Researcher: A glutamate juts out beside the leucines and isoleucines of this site, on a DUF2249 domain-containing protein from Xanthobacter.

Target: MQLLLPDPIDVREIPARIRHVTNLSILDQLKPGEAVRIVNGHDPLPLRLQMEAVHGAAFSWTYVEQGPEVWQIEIGRLGAAGSGSDPGDTGDLPPGPSCTCGGH

Starting minibinder: PSEEEEKKIDREIDIMAPYLYKQMPPKTAKKLIKLYKFMAKRALKDGDEEKVKKLLEFFKIIVEENA

Modelled complex:
Amino acid sequence: MQLLLPDPIDVREIPARIRHVTNLSILDQLKPGEAVRIVNGHDPLPLRLQMEAVHGAAFSWTYVEQGPEVWQIEIGRLGAAGSGSDPGDTGDLPPGPSCTCGGH
Amino acid sequence: PSEEEEKKIDREIDIMAPYLYKQMPPKTAKKLIKLYKFMAKRALKDGDEEKVKKLLEFFKIIVEENA
């Protein structure tokens, strides 16, 4: 994962009323393979639940630090660049090199 | 032309930046401003005008929640 910023964003310093919009707008702009780190004073479960509700499993959630005073999370956009993970376009993407090892 | 639109992005974000500084410590505001400028200019260079519009709208929402 590539970090979009070298330093984490401290959401404790972002007013609560705009915190969700700020976090969601940043997540919406991450490209596959990019990540952002946030710092919070507690486990930001509401943000995690909202991310999962809006974006589903497209994002990863990794605890870099798990409190009790400081919580740091890395949120990454999953997916392969140039791979069509959305079946709405076509149901059959060109496979990778040669492999039909669909079993094991 | 993309250079004129890049200047417009910078100007639009810079106009709104003082509202962000009012809401949070300068370090955090600087990070967000830098990030939004980077993301919007990247989207512009990628030719993704919809992302540019979305980014500017999100930034506007962030600052207008207090205005």
């Amino acid at each position: 994962m590539q970090l979009l910023l070298p330093d984490p964003i401290d959401v404790r310093e972002i007013p609560a009323r705009i915190r969700h919009v700020t976090n969601l707008s940043i997540l919406d702009q991450l490209k596959p393979g990019e990540a952002v780190r946030i710092v919070n004073g507690h486990d930001p479960l509401p943000l995690r639940l909202q991310m999962e509700a809006v974006h589903g499993a497209a994002f990863s959630w990794t605890y870099v630090e798990q409190g009790p005073e400081v919580w740091q999370i890395e949120i990454g956009r999953l997916g392969a660049a140039g791979s069509g993970s959305d079946p709405g376009d076509t149901g059959d993407l060109p496979p990778g090199p040669s492999c039909t090892c669909g079993g094991h | 032309p993309s250079e004129e639109e890049e200047k417009k992005i910078d100007r639009e974000i810079d106009i709104m930046a003082p509202y962000l500084y009012k809401q949070m410590p300068p370090k955090t505001a600087k990070k967000l401003i830098k990030l939004y400028k980077f993301m919007a200019k990247r989207a512009l260079k990628d030719g993704d005008e919809e992302k540019v519009k979305k980014l500017l709208e999100f930034f506007k929402i962030i600052v207008e929640e207090n205005a």

Modeller: All structures and outcomes here are computed, from assessments of the predicted interface, and none is measured.

Researcher: The first candidate is Lys54→Val + Asn66→Gln in the binder. Lys54 forms a salt bridge with target Asp28, while Asn66 has no steady partner. Does this reduce binding?

Modeller: No, predicted binding holds, and the parent sequence stays. Val54 loses the bridge and Gln66 only grazes target Arg17, so that bridge seems dispensable.

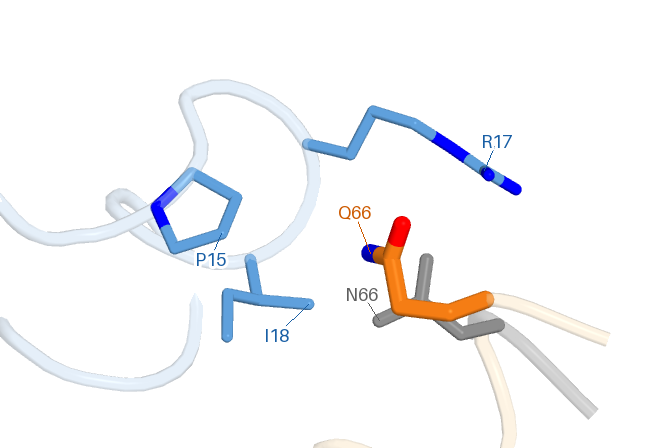
Asn66→Gln near target Pro15, Arg17 and Ile18, with the old side chain gray, the new one orange and target residues blue. Throughout, dashed lines are the polar contacts of just the one model drawn; some don't hold up in repeat predictions, and the text doesn't count them.

Researcher: Is Phe58→Thr + Glu65→Gly favourable? Phe58 rests on target Val21 and Ser25, and Glu65 on target Ile18.

Modeller: Yes, favourable in the prediction, and this becomes the parent sequence. Thr58 only brushes the same partners, and Gly65 grazes target Arg17. Smaller side chains may let the binder settle better, but the contacts don't explain the gain.

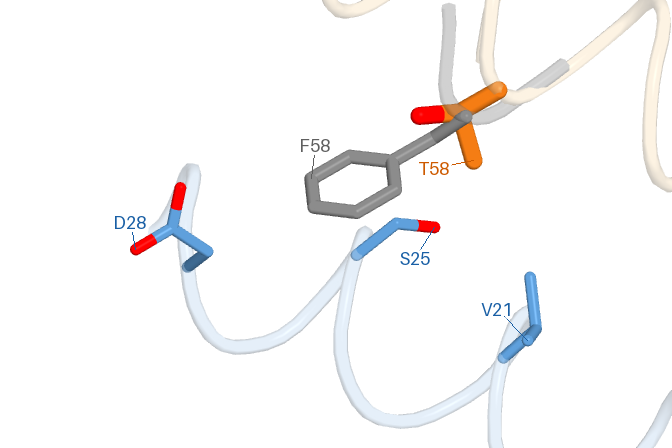
Phe58→Thr with target Val21, Ser25 and Asp28.

Researcher: Next is Thr28→Lys + Leu32→Gln + Lys51→Tyr. Thr28 hydrogen-bonds to target Glu13, Leu32 meets target Ile14 and Thr22, and Lys51 touches target Gln29. Is the effect positive, negative or null?

Modeller: Negative, as modelled. Tyr51 hydrogen-bonds to the backbone of target Ser25, but Lys28 lacks threonine's hydrogen bond, and Gln32 loses target Thr22. Binder Lys31 swaps a backbone bond for a salt bridge to target Glu13. The new polar contacts apparently cannot repay the losses.

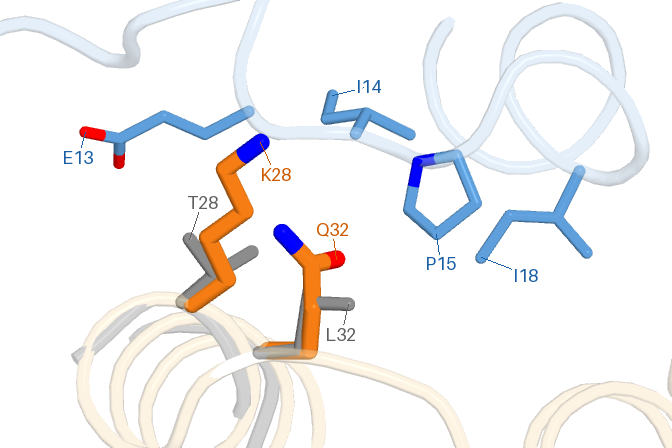
Leu32→Gln and Thr28→Lys near target Glu13, Ile14, Pro15 and Ile18, with the old binder laid onto the new pose.

Researcher: Is Leu32→Lys + Gly65→Leu a gain or a loss? Leu32 sits against target Ile14 and Thr22, and Gly65 skims target Arg17.

Modeller: Seemingly a large loss: the prediction finds no reliable pose. Burying a charge among nonpolar side chains is a plausible cause, though Leu65 may contribute.

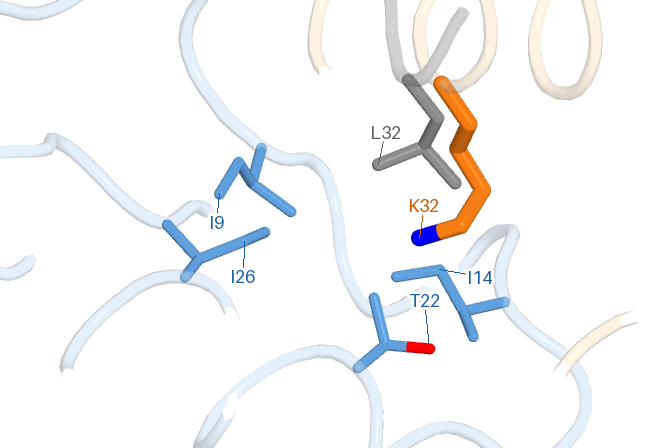
Leu32→Lys with target Ile9, Ile14, Thr22 and Ile26.

Researcher: Does Leu35→Ile + Leu55→Ile + Ile62→Val reduce binding? Leu35 contacts target Leu4, Leu5 and Ile26, Leu55 target Gln29, and Ile62 target Thr22.

Modeller: No, computed binding holds, and the parent sequence is unchanged. All three keep their partners, suggesting that similar aliphatic shapes serve about equally here.

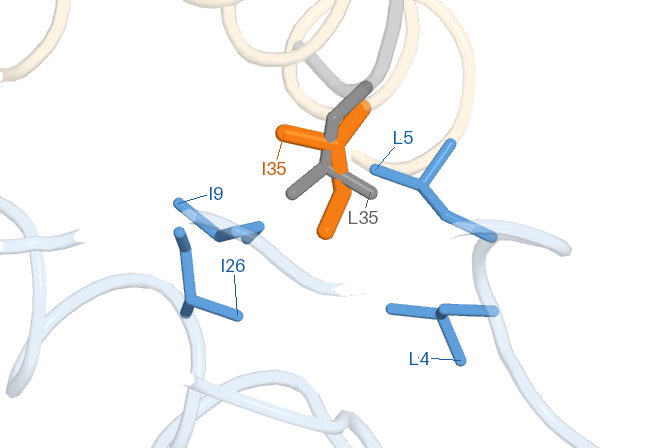
Leu35→Ile with target Leu4, Leu5, Ile9 and Ile26.

Researcher: Is Leu32→Tyr + Gly65→Glu favourable? Again, Leu32 meets target Ile14 and Thr22, and Gly65 is just within reach of target Arg17.

Modeller: No, it is predicted to be unfavourable. Tyr32 adds target Ile9, and Glu65 lightly touches target Arg17 and Ile18. Extra contact need not mean better fit: the ring may be too bulky, or restoring glutamate may cost something.

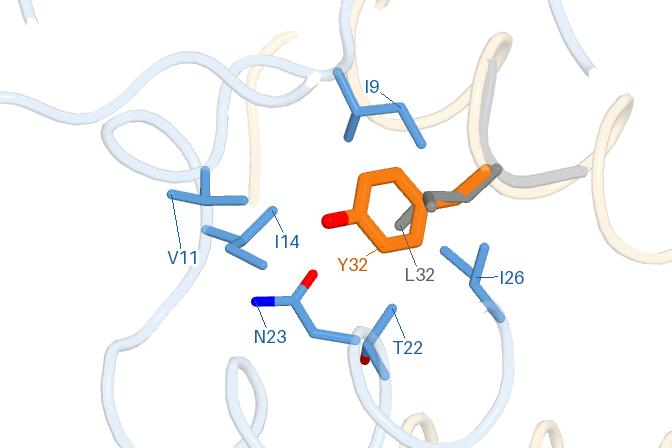
Leu32→Tyr amid target Ile9, Ile14, Thr22 and Ile26.

Researcher: Asp46→Ser + Lys54→Leu replaces the salt-bridge partners of target Lys31 and Asp28, respectively. Positive, negative or null?

Modeller: Null, by prediction, so the parent sequence stands. Ser46 hardly reaches target Lys31, and Leu54 has no steady contact. Exposed ion pairs often add little, probably because water competes for the charges.

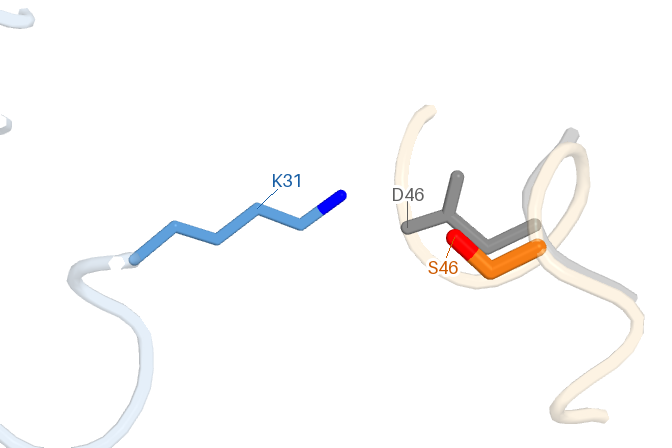
Asp46→Ser beside target Lys31.

Researcher: Is Asp46→Ser + Leu55→Ser + Gly65→Lys a gain or a loss? Asp46 pairs with target Lys31, Leu55 leans on target Gln29, and Gly65 grazes target Arg17.

Modeller: Seemingly a loss in modelled binding. Ser46 has no steady partner, Ser55 hydrogen-bonds to target Gln29, and Lys65 reaches target Ile18. Since Ser46 is tolerated in the previous candidate, suspicion falls on lost nonpolar bulk at 55 or a positive charge near target Arg17.

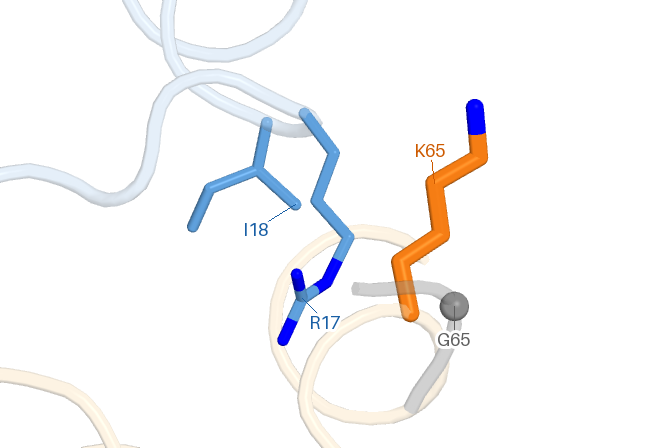
Gly65→Lys near target Arg17 and Ile18.

Researcher: Does Tyr36→Leu + Arg42→Asn reduce binding? Tyr36 hydrogen-bonds to target Ser25. Arg42 bonds to the backbone of target Gln29 and pairs with target Glu34, despite lying against target Lys31.

Modeller: Yes, it reduces predicted binding. Leu36 makes no steady contact, and Asn42 scarcely reaches target Lys31 and Glu34. Both replacements look too short, and either could be responsible.

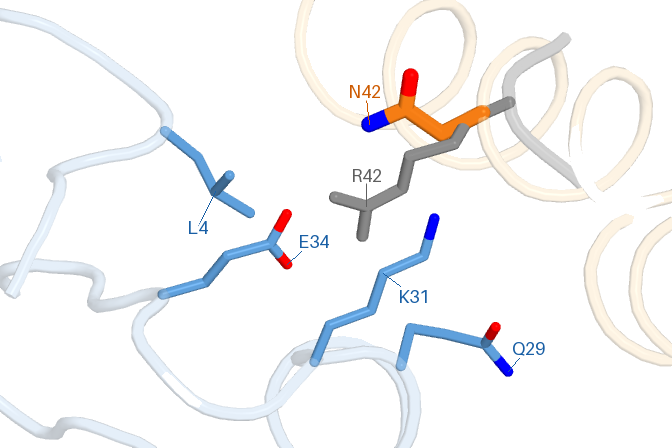
Arg42→Asn with target Leu4, Gln29, Lys31 and Glu34.

Researcher: Is Lys34→Phe + Met39→Tyr favourable? Lys34 has no steady partner, and Met39 touches target Gln29.

Modeller: Yes, favourable as computed, and both enter the parent sequence. Phe34 lies on target Leu5. Tyr39 spans target Leu4, Ile26 and Gln29 and hydrogen-bonds to the backbone of that isoleucine. The rings probably help by covering exposed nonpolar surface.

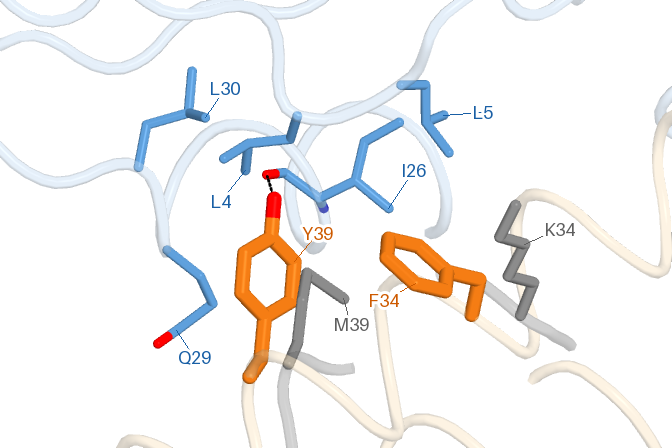
Met39→Tyr and Lys34→Phe with target Leu4, Leu5, Ile26, Gln29 and Leu30.

Researcher: Now Gln23→Ile + Lys31→His + Leu55→Asn. Gln23 skims target Glu13, Pro15 and Ile18. Binder Lys31 lies along target Leu5, Pro8 and Ile9, bonding to the proline's backbone, and Leu55 meets target Gln29. Positive, negative or null?

Modeller: The predicted effect is negative. Ile23 rests on target Pro15, while His31 touches target Leu5 and Asp7 without the backbone bond. Asn55 hydrogen-bonds to target Gln29, as serine does in another weaker candidate. Lost reach at 31 or polarity at 55 could explain it.

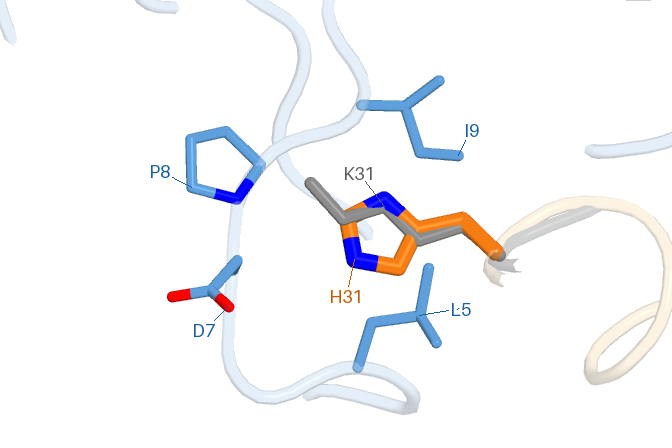
Lys31→His with target Leu5, Asp7, Pro8 and Ile9.

Researcher: Is Leu55→Ile + Ala67→Gln a gain or a loss? Leu55 contacts target Gln29, and Ala67 brushes target Arg17.

Modeller: Seemingly neither: a predicted wash, and not carried forward. Ile55 preserves the nonpolar contact, while Gln67 finds no steady partner.

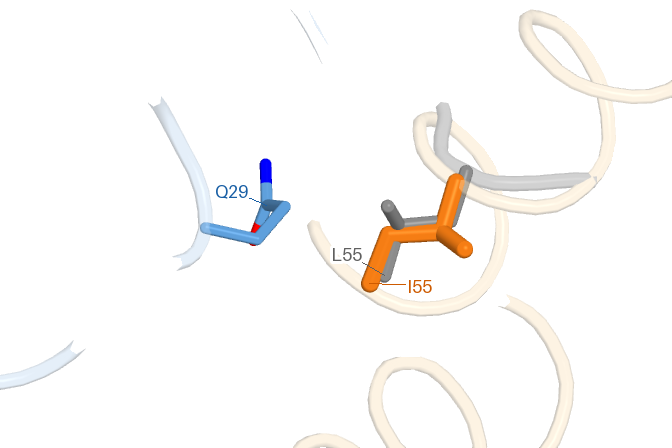
Leu55→Ile beside target Gln29.

Researcher: Does Phe34→Arg + Leu35→Ile reduce binding? Both old residues touch target Leu5, and Leu35 also meets target Leu4 and Ile26.

Modeller: Yes, modelled binding falls, although both keep their partners. Ile35 is tolerated in an earlier candidate, so Arg34 is the likelier cause: a charged side chain is presumably poorer cover for leucine than a ring.

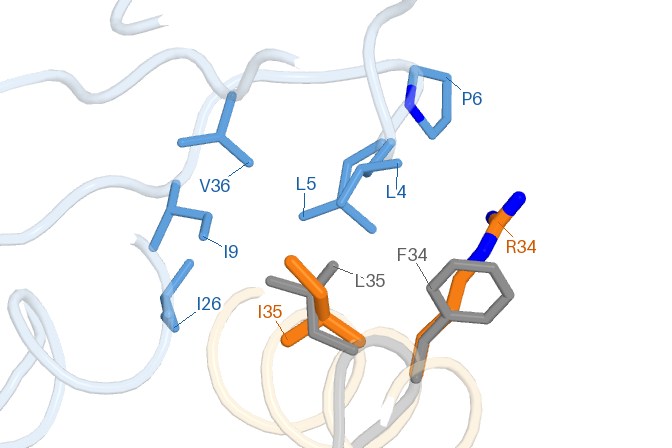
Leu35→Ile and Phe34→Arg with target Leu4, Leu5, Ile9 and Ile26.

Researcher: Is Tyr39→Val + Gly65→Glu favourable? Tyr39 covers target Leu4, Ile26 and Gln29 with its backbone bond in place, and Gly65 grazes target Arg17 and Ile18.

Modeller: No, the prediction is strongly unfavourable. Glu65 settles on target Ile18, but Val39 retains only target Gln29, and binder Lys31 slips off target Leu5 and Ile9. Valine likely leaves the tyrosine's space unfilled.

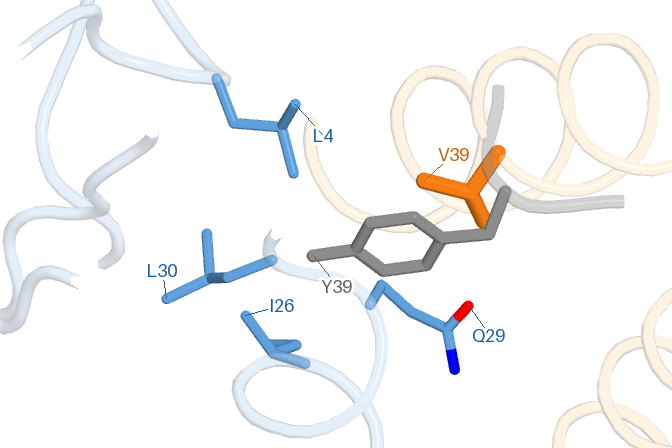
Tyr39→Val with target Leu4, Ile26, Gln29 and Leu30.

Researcher: Tyr39→Leu + Asp46→Tyr replaces that same ring and the partner of target Lys31. Positive, negative or null?

Modeller: Strongly negative, as computed. Tyr46 rests against target Lys31, Leu39 keeps only target Gln29, and binder Phe38 loses target Leu4. Two large drops with different accompanying substitutions point to Tyr39, though neither separates its ring from its hydrogen bond.

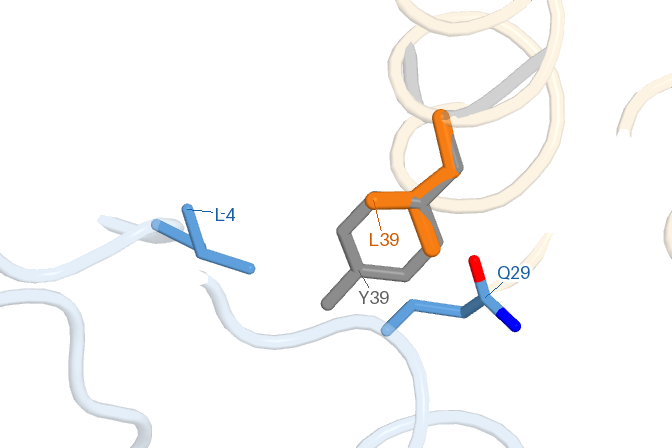
Tyr39→Leu near target Leu4 and Gln29, with the old binder laid onto the new pose.

Researcher: Is Tyr36→Phe + Leu55→Ile + Val63→Ala a gain or a loss? Tyr36 hydrogen-bonds to target Ser25, Leu55 touches target Gln29, and Val63 has no steady partner.

Modeller: Seemingly a gain in predicted binding, and all three are kept. Phe36 lies against target Ser25, Ile55 stays on target Gln29, and binder Ile62 picks up target Val21. Ala63 makes no steady contact. The hydroxyl appears unnecessary, but no single substitution can claim the gain.

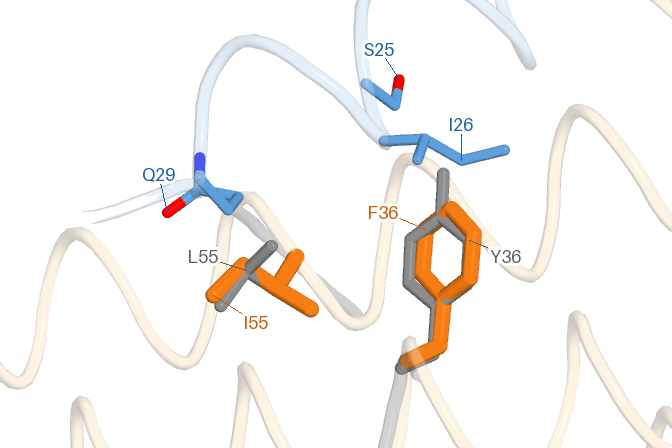
Tyr36→Phe and Leu55→Ile with target Ser25, Ile26 and Gln29.

Researcher: Which design is best overall?

Modeller: That last one, with a confidently modelled interface and far better predicted binding than the start. It carries Lys34→Phe + Tyr36→Phe + Met39→Tyr + Leu55→Ile + Phe58→Thr + Val63→Ala + Glu65→Gly.

Final sequence: PSEEEEKKIDREIDIMAPYLYKQMPPKTAKKLIFLFKFYAKRALKDGDEEKVKKILETFKIIAEGNA

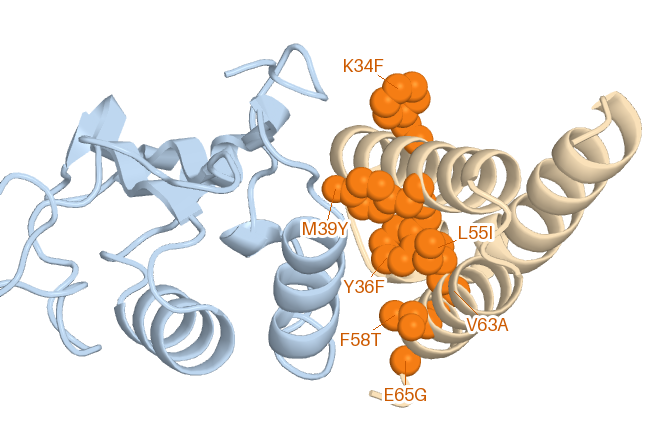
The final complex, target pale blue and binder pale orange, with side chains that differ from the start as orange spheres.

Researcher: What does this target want from a binder?

Modeller: The predictions favour nonpolar cover over target Leu4, Leu5 and Ile26, supplied mainly by the binder's second helix. That means tyrosine at 39, bonded to the target backbone, phenylalanine at 34, leucine at 32, and leucine or isoleucine at 35. They also favour a ring at 36, an aliphatic residue at 55, and small residues at 58 and 65. Binder Thr28, Lys31 and Arg42 supply hydrogen bonds that seem worth keeping, whereas the salt bridges from 46 and 54 look optional.

Most of this is inferred from combined substitutions. With that caution, the predictions argue against smaller aliphatic residues at 39, polar or bulky ones at 32, arginine at 34, and short polar ones at 55.